User: The target is a DUF86 domain-containing protein from the Rhizobium/Agrobacterium group.

Target sequence: MTTQGPVYYLDRMQKAADEACLFVRGMNGAAFAGNKLVQSAVAYSLCVIGAAAVELLEKHPEFEPEHPEVRWNELRDMGKRLLFDEASMGVEDLWTAVAHAVPELLSQLEAIRHWRAEGE

Starting nanobody, numbered sequentially: QLQLVESGGGLVQAGGSMRLSCAASGTIDDFIMGWHRQAPGKQRELVARILEELTAYDDSVKGRFTISRDNTKNTVYLQMNSLKVEDTAVYYCAAVVFSLDRGLSIKEYWGQGTQVTVSS

Co-folded model of the target and the binder:
Amino acid sequence: MTTQGPVYYLDRMQKAADEACLFVRGMNGAAFAGNKLVQSAVAYSLCVIGAAAVELLEKHPEFEPEHPEVRWNELRDMGKRLLFDEASMGVEDLWTAVAHAVPELLSQLEAIRHWRAEGE
Amino acid sequence: QLQLVESGGGLVQAGGSMRLSCAASGTIDDFIMGWHRQAPGKQRELVARILEELTAYDDSVKGRFTISRDNTKNTVYLQMNSLKVEDTAVYYCAAVVFSLDRGLSIKEYWGQGTQVTVSS
């Protein structure tokens, strides 16, 4: 059995976050509200982010207190809600997540990777 | 093309337990795996979903059913405890993934179903 290091799960989170941003590139909130396929794809990406966050914190529980700037609980809760029912989150809230929370997460993940690389 | 084959259904008395299995023909690592059910004359409904460590359940089965997966066997399970007559249905395994190959698309795969009958 191989235990993956934290970077493995951070990479999964970053990839899913990058894809979510790609799905909505060039859109505004109104365009997003009219596109069910993109809405579903964003919800899926948020599920992947939440799943990777859960596994990261299960395998590396010290990581959460080391990086409190990331809203770990919100990522897990959002992923769980959307996993069962993507409609459980209103279109406006879903847009806020992909337009604001995901870019913020990407910035946070990039900072964590730079911090770890410099300290190595 | 992913193939899904359910097994483990049958007749069980109310209050009893049963475990369903869904064997996939390939890796399920990046798929949202789920169980749905359809009772006679009713629409198909989602029962449970799993993505990595993240799980979600319909309220009617929460606390009684547990979804799990074994990626080394490409298999998903549904442990059903405290079964009720209302749980009688054909149970279907489903797999969902988003693909960016040649544009954004969704791929959905379904098994043929396994009958679960709960007698009083």

Advisor: Every structure and outcome here is a model's prediction rather than an experimental measurement.

User: The first round makes E52D and E53K in the binder's CDR2. Glu52 forms a salt bridge with target Arg12 and touches Ala51. Both glutamates lie near target Glu55, and Glu53 also near Glu58. Does this variant weaken or strengthen the association?

Advisor: It is predicted to strengthen it, and becomes the current lead. Asp52 keeps the contacts with target Arg12 and Ala51, while Lys53 rests against target Glu55, though near Lys59. Less repulsion at this acidic patch is a likely reason, but neither edit can be credited alone.

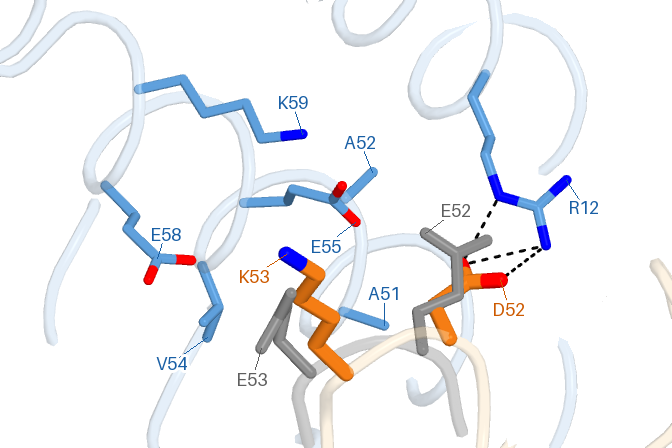
E52D and E53K, with old side chains in gray, new ones in orange, and target residues including Arg12, Glu55 and Glu58 in blue. Only one of the repeated predictions is pictured each time, with dashes for its possible hydrogen bonds; only those that persist from model to model count as bonds in the text.

User: Leu100, in CDR3, leans on target Phe23. Does L100S compromise binding relative to the current lead?

Advisor: No, it matches it in the predictions, and Leu100 stays. Serine makes no lasting contact with the target, so this hydrophobic contact seems to contribute little.

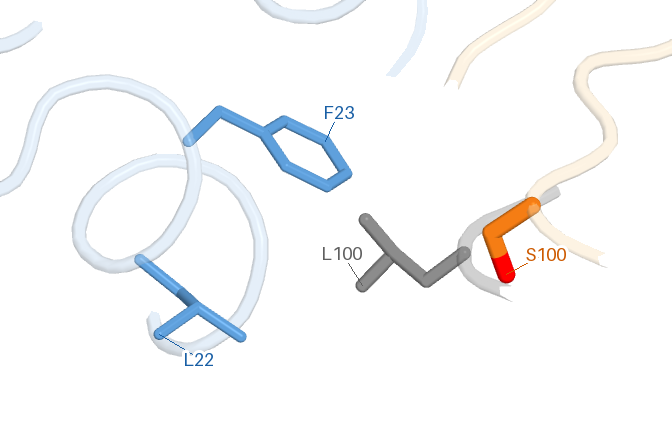
L100S beside target Leu22 and Phe23.

User: Asp29, in CDR1, only grazes target Arg12. Suppose D29N is introduced. What happens to binding?

Advisor: Little change is expected, so the lead keeps Asp29. Asparagine finds no steady partner, and the lost negative charge is probably too peripheral to matter.

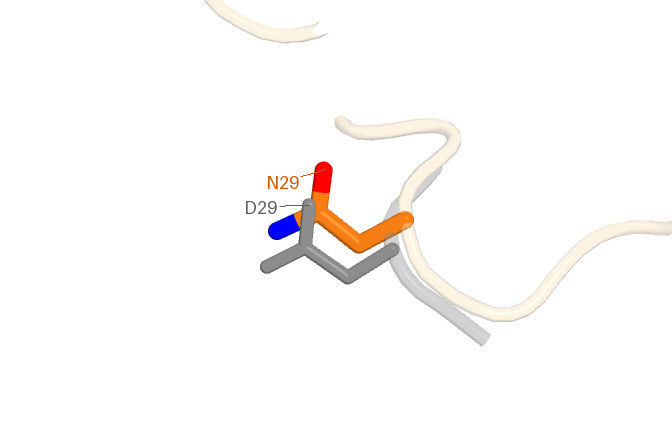
D29N, with no target residue near enough to show.

User: Binder Lys53 lies against target Glu55 and near Lys59. Does K53R confer improved recognition of the target?

Advisor: No; predicted recognition is unaffected, and Lys53 stays. Arginine keeps both neighbours and adds a salt bridge to target Glu58. Either positive side chain appears to suit this patch.

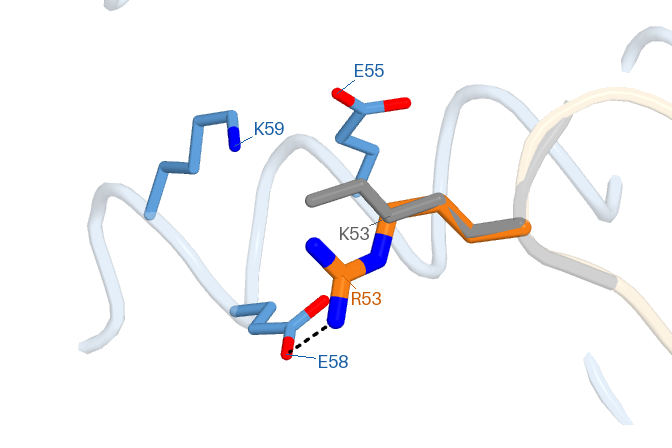
K53R with target Glu55, Glu58 and Lys59.

User: Next come D29W and R49I. Asp29 brushes target Arg12, while Arg49, in CDR2, presses against target Leu83 and hydrogen bonds to its backbone. Does the pair weaken or strengthen the association?

Advisor: It greatly weakens the predicted association and is dropped. The variant cannot be placed reliably on the target. Isoleucine's side chain cannot donate that hydrogen bond, a plausible cause, although the bulky tryptophan may also contribute.

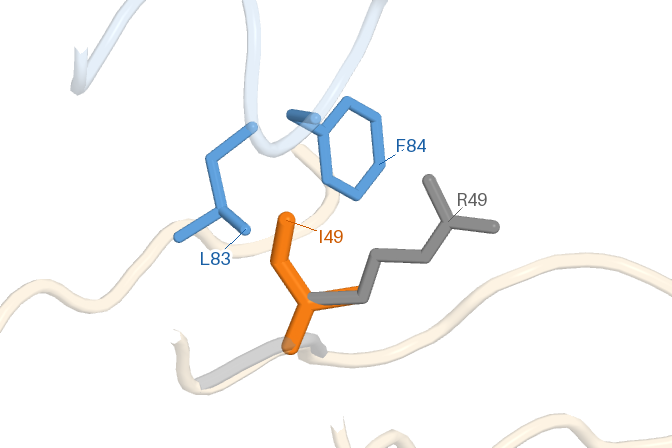
R49I laid onto the earlier design's pose, beside target Leu83 and Phe84.

User: In CDR2, Leu54 sits among target Ala51, Gly79, Lys80 and Leu83, and Ala56 touches target Leu83 and Phe84. Do L54N and A56I compromise binding?

Advisor: Yes, predicted binding suffers severely, and neither is kept. No dependable binding geometry emerges. Asparagine may bring an unsatisfied polar group into a largely nonpolar site, or isoleucine may crowd a space that fits alanine.

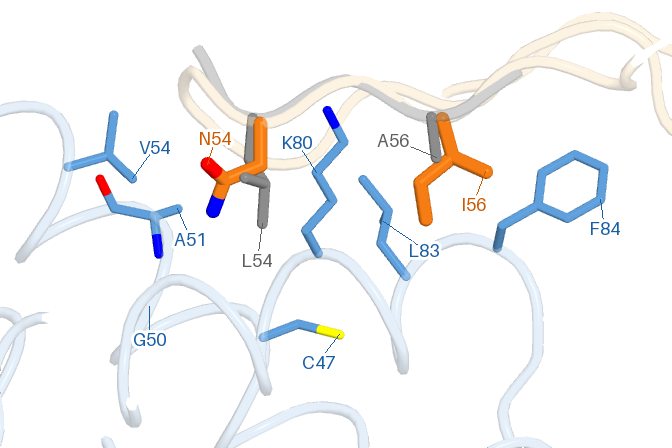
L54N and A56I laid onto the earlier design's pose, near target Ala51, Lys80, Leu83 and Phe84.

User: Tyr57, in CDR2, skims target Phe84. Leu104, in CDR3, nestles among target Phe23, Leu37, Val38 and Ala41. Suppose Y57V and L104Y are introduced. What happens?

Advisor: Probably little change in modelled binding, so the lead stands. Val57 still skims target Phe84, while Tyr104 holds only target Leu37 and Ala41. Binder Asp30 loses its bonds to target Arg12 and Tyr44, and Ala56 leaves target Leu83. The contacts do not explain why these losses are tolerated.

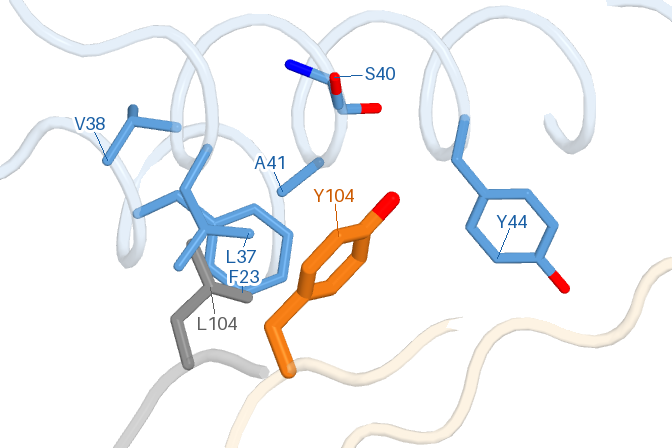
L104Y among target Phe23, Leu37, Val38 and Ala41.

User: Val97, in CDR3, hardly reaches target Tyr44. Does V97R confer improved recognition?

Advisor: Yes, predicted recognition improves, and V97R joins the current lead. Arg97 lies against target Tyr44, probably because its longer side chain can reach across the ring. Binder Phe98 also gains contact with target Leu37, and Leu100 with target Leu22.

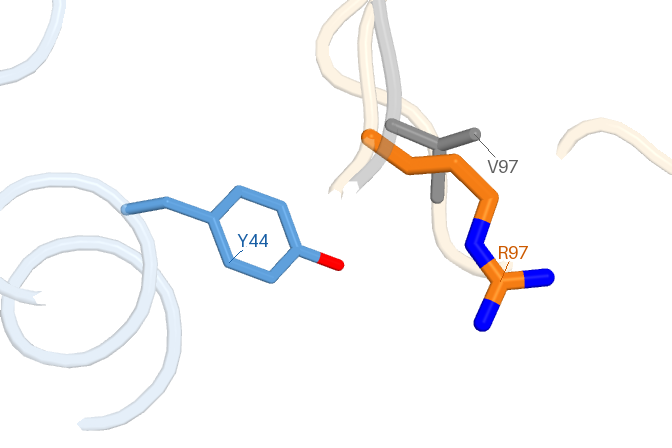
V97R beside target Tyr44.

User: Ile32, in CDR1, touches target Tyr44 and Leu83. Leu51, in CDR2, covers target Cys47, Val48 and Ala51. Do I32V and L51F weaken or strengthen the association?

Advisor: They are predicted to weaken it sharply and are discarded. Val32 keeps its partners, but Phe51 loses target Cys47. Binder Asp30 loses its salt bridge to target Arg12, and Leu54 trades target Leu83 for Val54. The rigid ring may fit this helix poorly, though the smaller valine could share the blame.

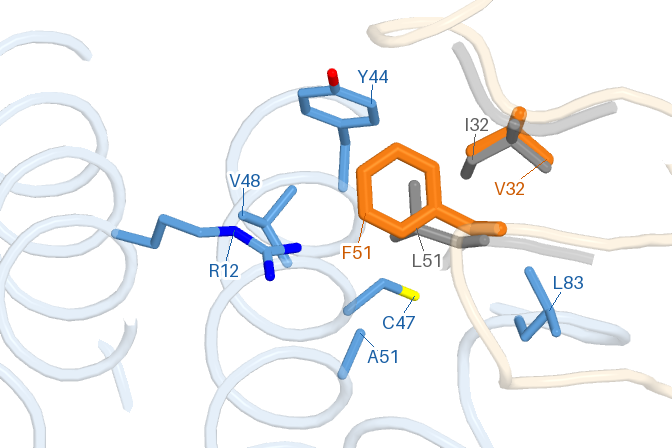
I32V and L51F with target Tyr44, Cys47, Val48, Ala51 and Leu83.

User: R49V alone replaces the binder arginine that contacts target Leu83 and bonds to its backbone. Does it compromise binding?

Advisor: Yes, heavily in the predictions, so Arg49 stays. There is no trustworthy pose to inspect. Valine has neither arginine's reach nor its side-chain hydrogen bond donors, which suggests that R49I could account for the earlier loss by itself.

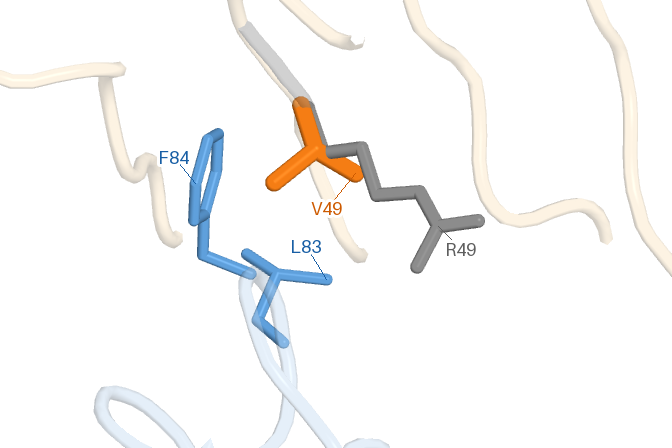
R49V laid onto the earlier design's pose, next to target Leu83 and Phe84.

User: Ile106, in CDR3, makes only glancing contact with target Leu37. Suppose I106P is introduced. What happens to binding?

Advisor: It is expected to improve, and this variant becomes the current lead. Pro106 settles against target Leu37, which binder Phe98 gives up. Ile32 gains target Cys47, and Leu54 exchanges target Leu83 for Val54. Proline restricts the backbone and may hold the loop in a shape that fits better.

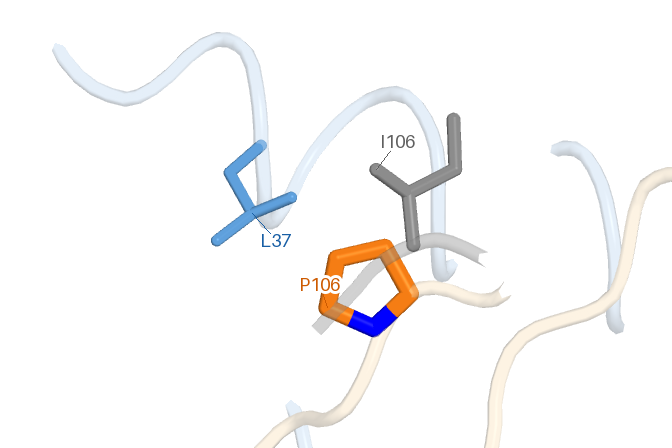
I106P beside target Leu37.

User: R49M puts a long, flexible side chain where binder Arg49 meets target Leu83 and its backbone. Does it confer improved recognition?

Advisor: No, computed recognition worsens greatly, and the edit is dropped. The binder again lacks a reliable placement. With isoleucine, valine and methionine variants all faring badly, arginine's hydrogen bond or charge probably supplies something that nonpolar bulk cannot.

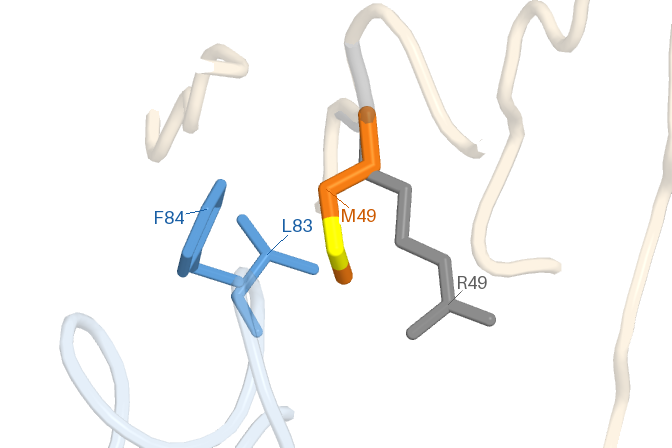
R49M laid onto the earlier design's pose, with target Leu83 and Phe84.

User: Phe98, in CDR3, now contacts target Phe23, Ser40, Ala41 and Tyr44. Does F98V weaken or strengthen the association?

Advisor: It weakens the modelled association considerably, so Phe98 stays. Valine retains target Ala41 and Tyr44 but misses Phe23 and Ser40, while binder Leu54 moves from target Val54 back to Leu83. Valine seems too small to span the surface that the ring covers.

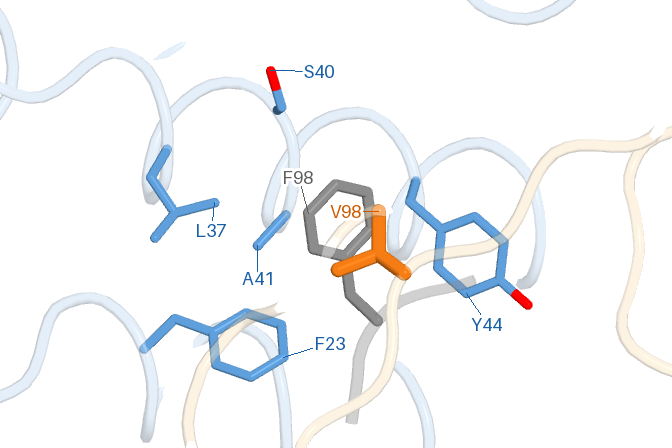
F98V among target Phe23, Ser40, Ala41 and Tyr44.

User: In CDR3, Ser99 lightly brushes target Phe23, and Leu104 occupies the target patch of Phe23, Leu37, Val38 and Ala41. Do S99V and L104R compromise binding?

Advisor: Yes, the predicted loss is large, and neither is kept. Val99 has no stable contact, and Arg104 merely grazes target Leu37. Binder Pro106 loses target Leu37, and Ile32 loses target Cys47. A charge probably suits this greasy patch poorly, although the two edits are not separated.

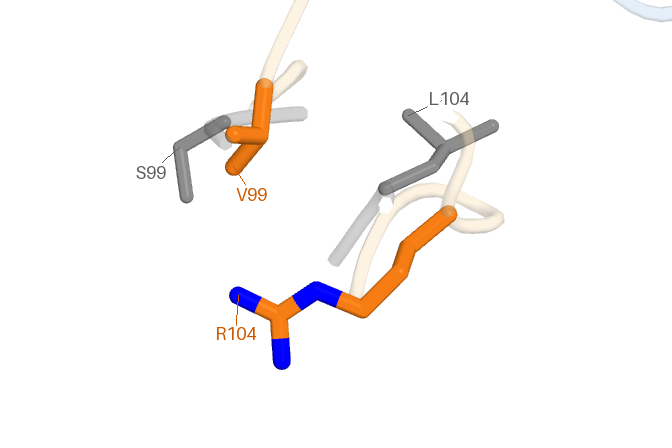
S99V and L104R, with the old binder laid onto the new pose and no target residue near enough to show.

User: Ile50, in CDR2, is only marginally in contact with target Leu83. Suppose I50W is introduced. What happens?

Advisor: Predicted binding hardly changes, and Ile50 stays. Tryptophan makes no persistent target contact, and binder Leu54 loses target Val54. The added bulk probably lies outside the interface.

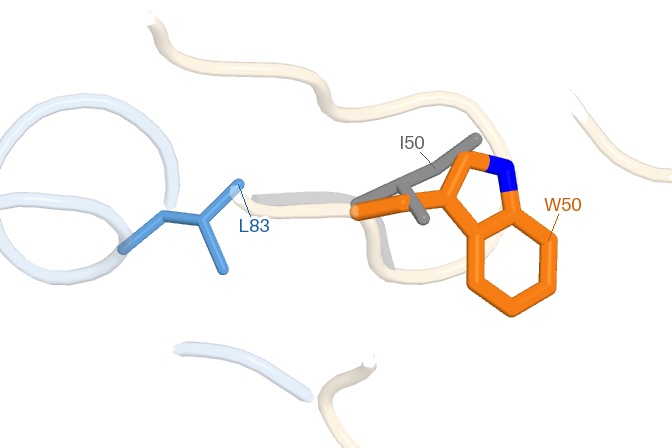
I50W near target Leu83.

User: Binder Lys53 touches target Glu55 and, in the current lead, forms a salt bridge with Glu58. Phe98 spans target Phe23, Ser40, Ala41 and Tyr44. Do K53L and F98P confer improved recognition?

Advisor: No, predicted recognition worsens, and the lead is unchanged. Leu53 touches both glutamates without a salt bridge, and Pro98 keeps only target Tyr44. The pose shifts, Asp30 loses its bonds to target Arg12 and Tyr44, and Ile32 loses target Cys47. Removing the ring and removing the charge may both contribute.

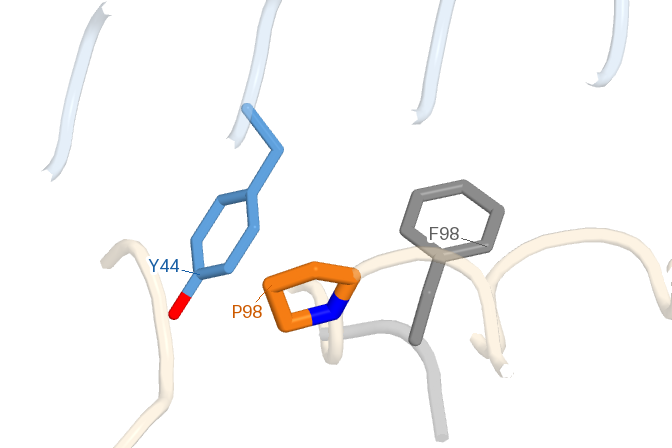
F98P beside target Tyr44, with the old binder laid onto the new pose.

User: L104W enlarges the binder residue that meets target Phe23, Leu37, Val38 and Ala41. Does it weaken or strengthen the association?

Advisor: It is predicted to weaken it greatly, so Leu104 stays. Tryptophan reaches only target Phe23. Binder Asp30, Ile32 and Leu54 also lose target Arg12, Cys47 and Val54, respectively. The broad ring probably cannot sit where the compact leucine does.

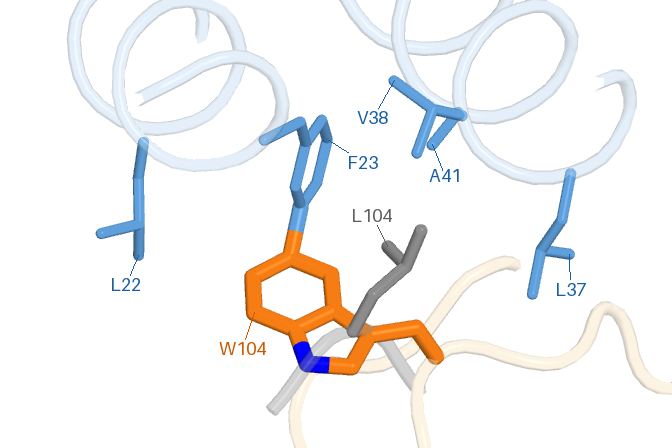
L104W with target Phe23, Leu37, Val38 and Ala41.

User: F98N swaps the binder's ring against target Phe23, Ser40, Ala41 and Tyr44 for an amide. Does it compromise binding?

Advisor: Yes, modelled binding is far weaker, and the edit is discarded. Asn98 touches only target Tyr44. Binder Leu100 loses target Leu22, and Leu104 loses target Leu37 and Val38. Valine, proline and asparagine all cover less of this site, suggesting that it needs a large nonpolar face.

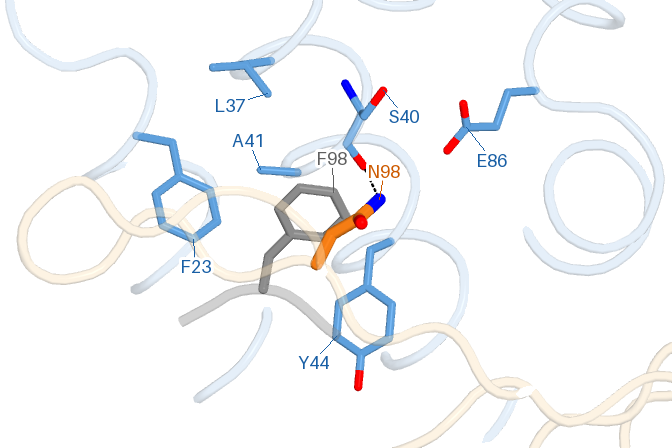
F98N near target Phe23, Ser40, Ala41 and Tyr44.

User: Suppose L104Y is introduced alone, replacing the binder leucine among target Phe23, Leu37, Val38 and Ala41. What happens to binding?

Advisor: It is expected to weaken greatly, and the lead keeps Leu104. Tyrosine retains only target Phe23 and Leu37. Ile32 loses target Cys47, Leu54 loses target Val54, and Leu100 moves from target Leu22 to Glu19. The same edit is tolerated alongside Y57V in the earlier lead, which lacks Arg97 and Pro106, so its cost seems to depend on the surrounding sequence. The altered CDR3 may be less accommodating, but no variant isolates the cause.

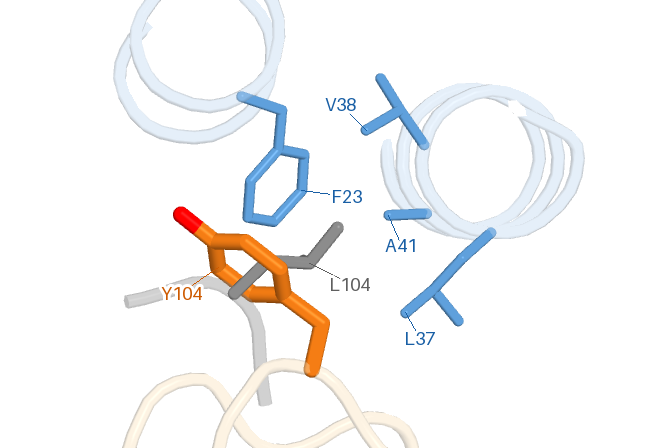
L104Y beside target Phe23, Leu37, Val38 and Ala41.

User: Which design is best overall?

Advisor: The one carrying E52D, E53K, V97R and I106P, which is predicted to bind far better than the start and has a confidently modelled interface.

Final sequence: QLQLVESGGGLVQAGGSMRLSCAASGTIDDFIMGWHRQAPGKQRELVARILDKLTAYDDSVKGRFTISRDNTKNTVYLQMNSLKVEDTAVYYCAAVRFSLDRGLSPKEYWGQGTQVTVSS

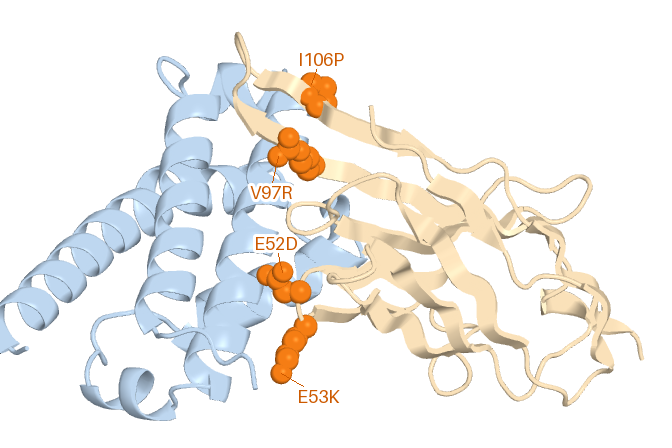
The whole final complex, with the target in pale blue, the binder in pale orange and the side chains that differ from the start as orange spheres.

User: What does this target want from a binder?

Advisor: The predictions favor a close nonpolar fit along its helices, supported by a few polar contacts. The clearest binder anchors are Arg49, bonding to the backbone of target Leu83; an aromatic Phe98, spanning target Phe23, Ser40, Ala41 and Tyr44; and a compact, hydrophobic Leu104, against target Phe23, Leu37, Val38 and Ala41. They also favor keeping the binder's nonpolar Ile32, Leu51, Leu54 and Ala56, though that evidence comes from paired edits.

Around this core, they favor aspartates at binder positions 30 and 52 facing target Arg12, lysine or arginine at 53 near target Glu55 and Glu58, a long arginine at 97 reaching target Tyr44, and proline at 106 against target Leu37. Binder positions 29, 50 and 100 each tolerate a substitution without benefit. For predicted binding, avoid nonpolar replacements at 49, smaller side chains at 98, and charged or bulky aromatic ones at 104.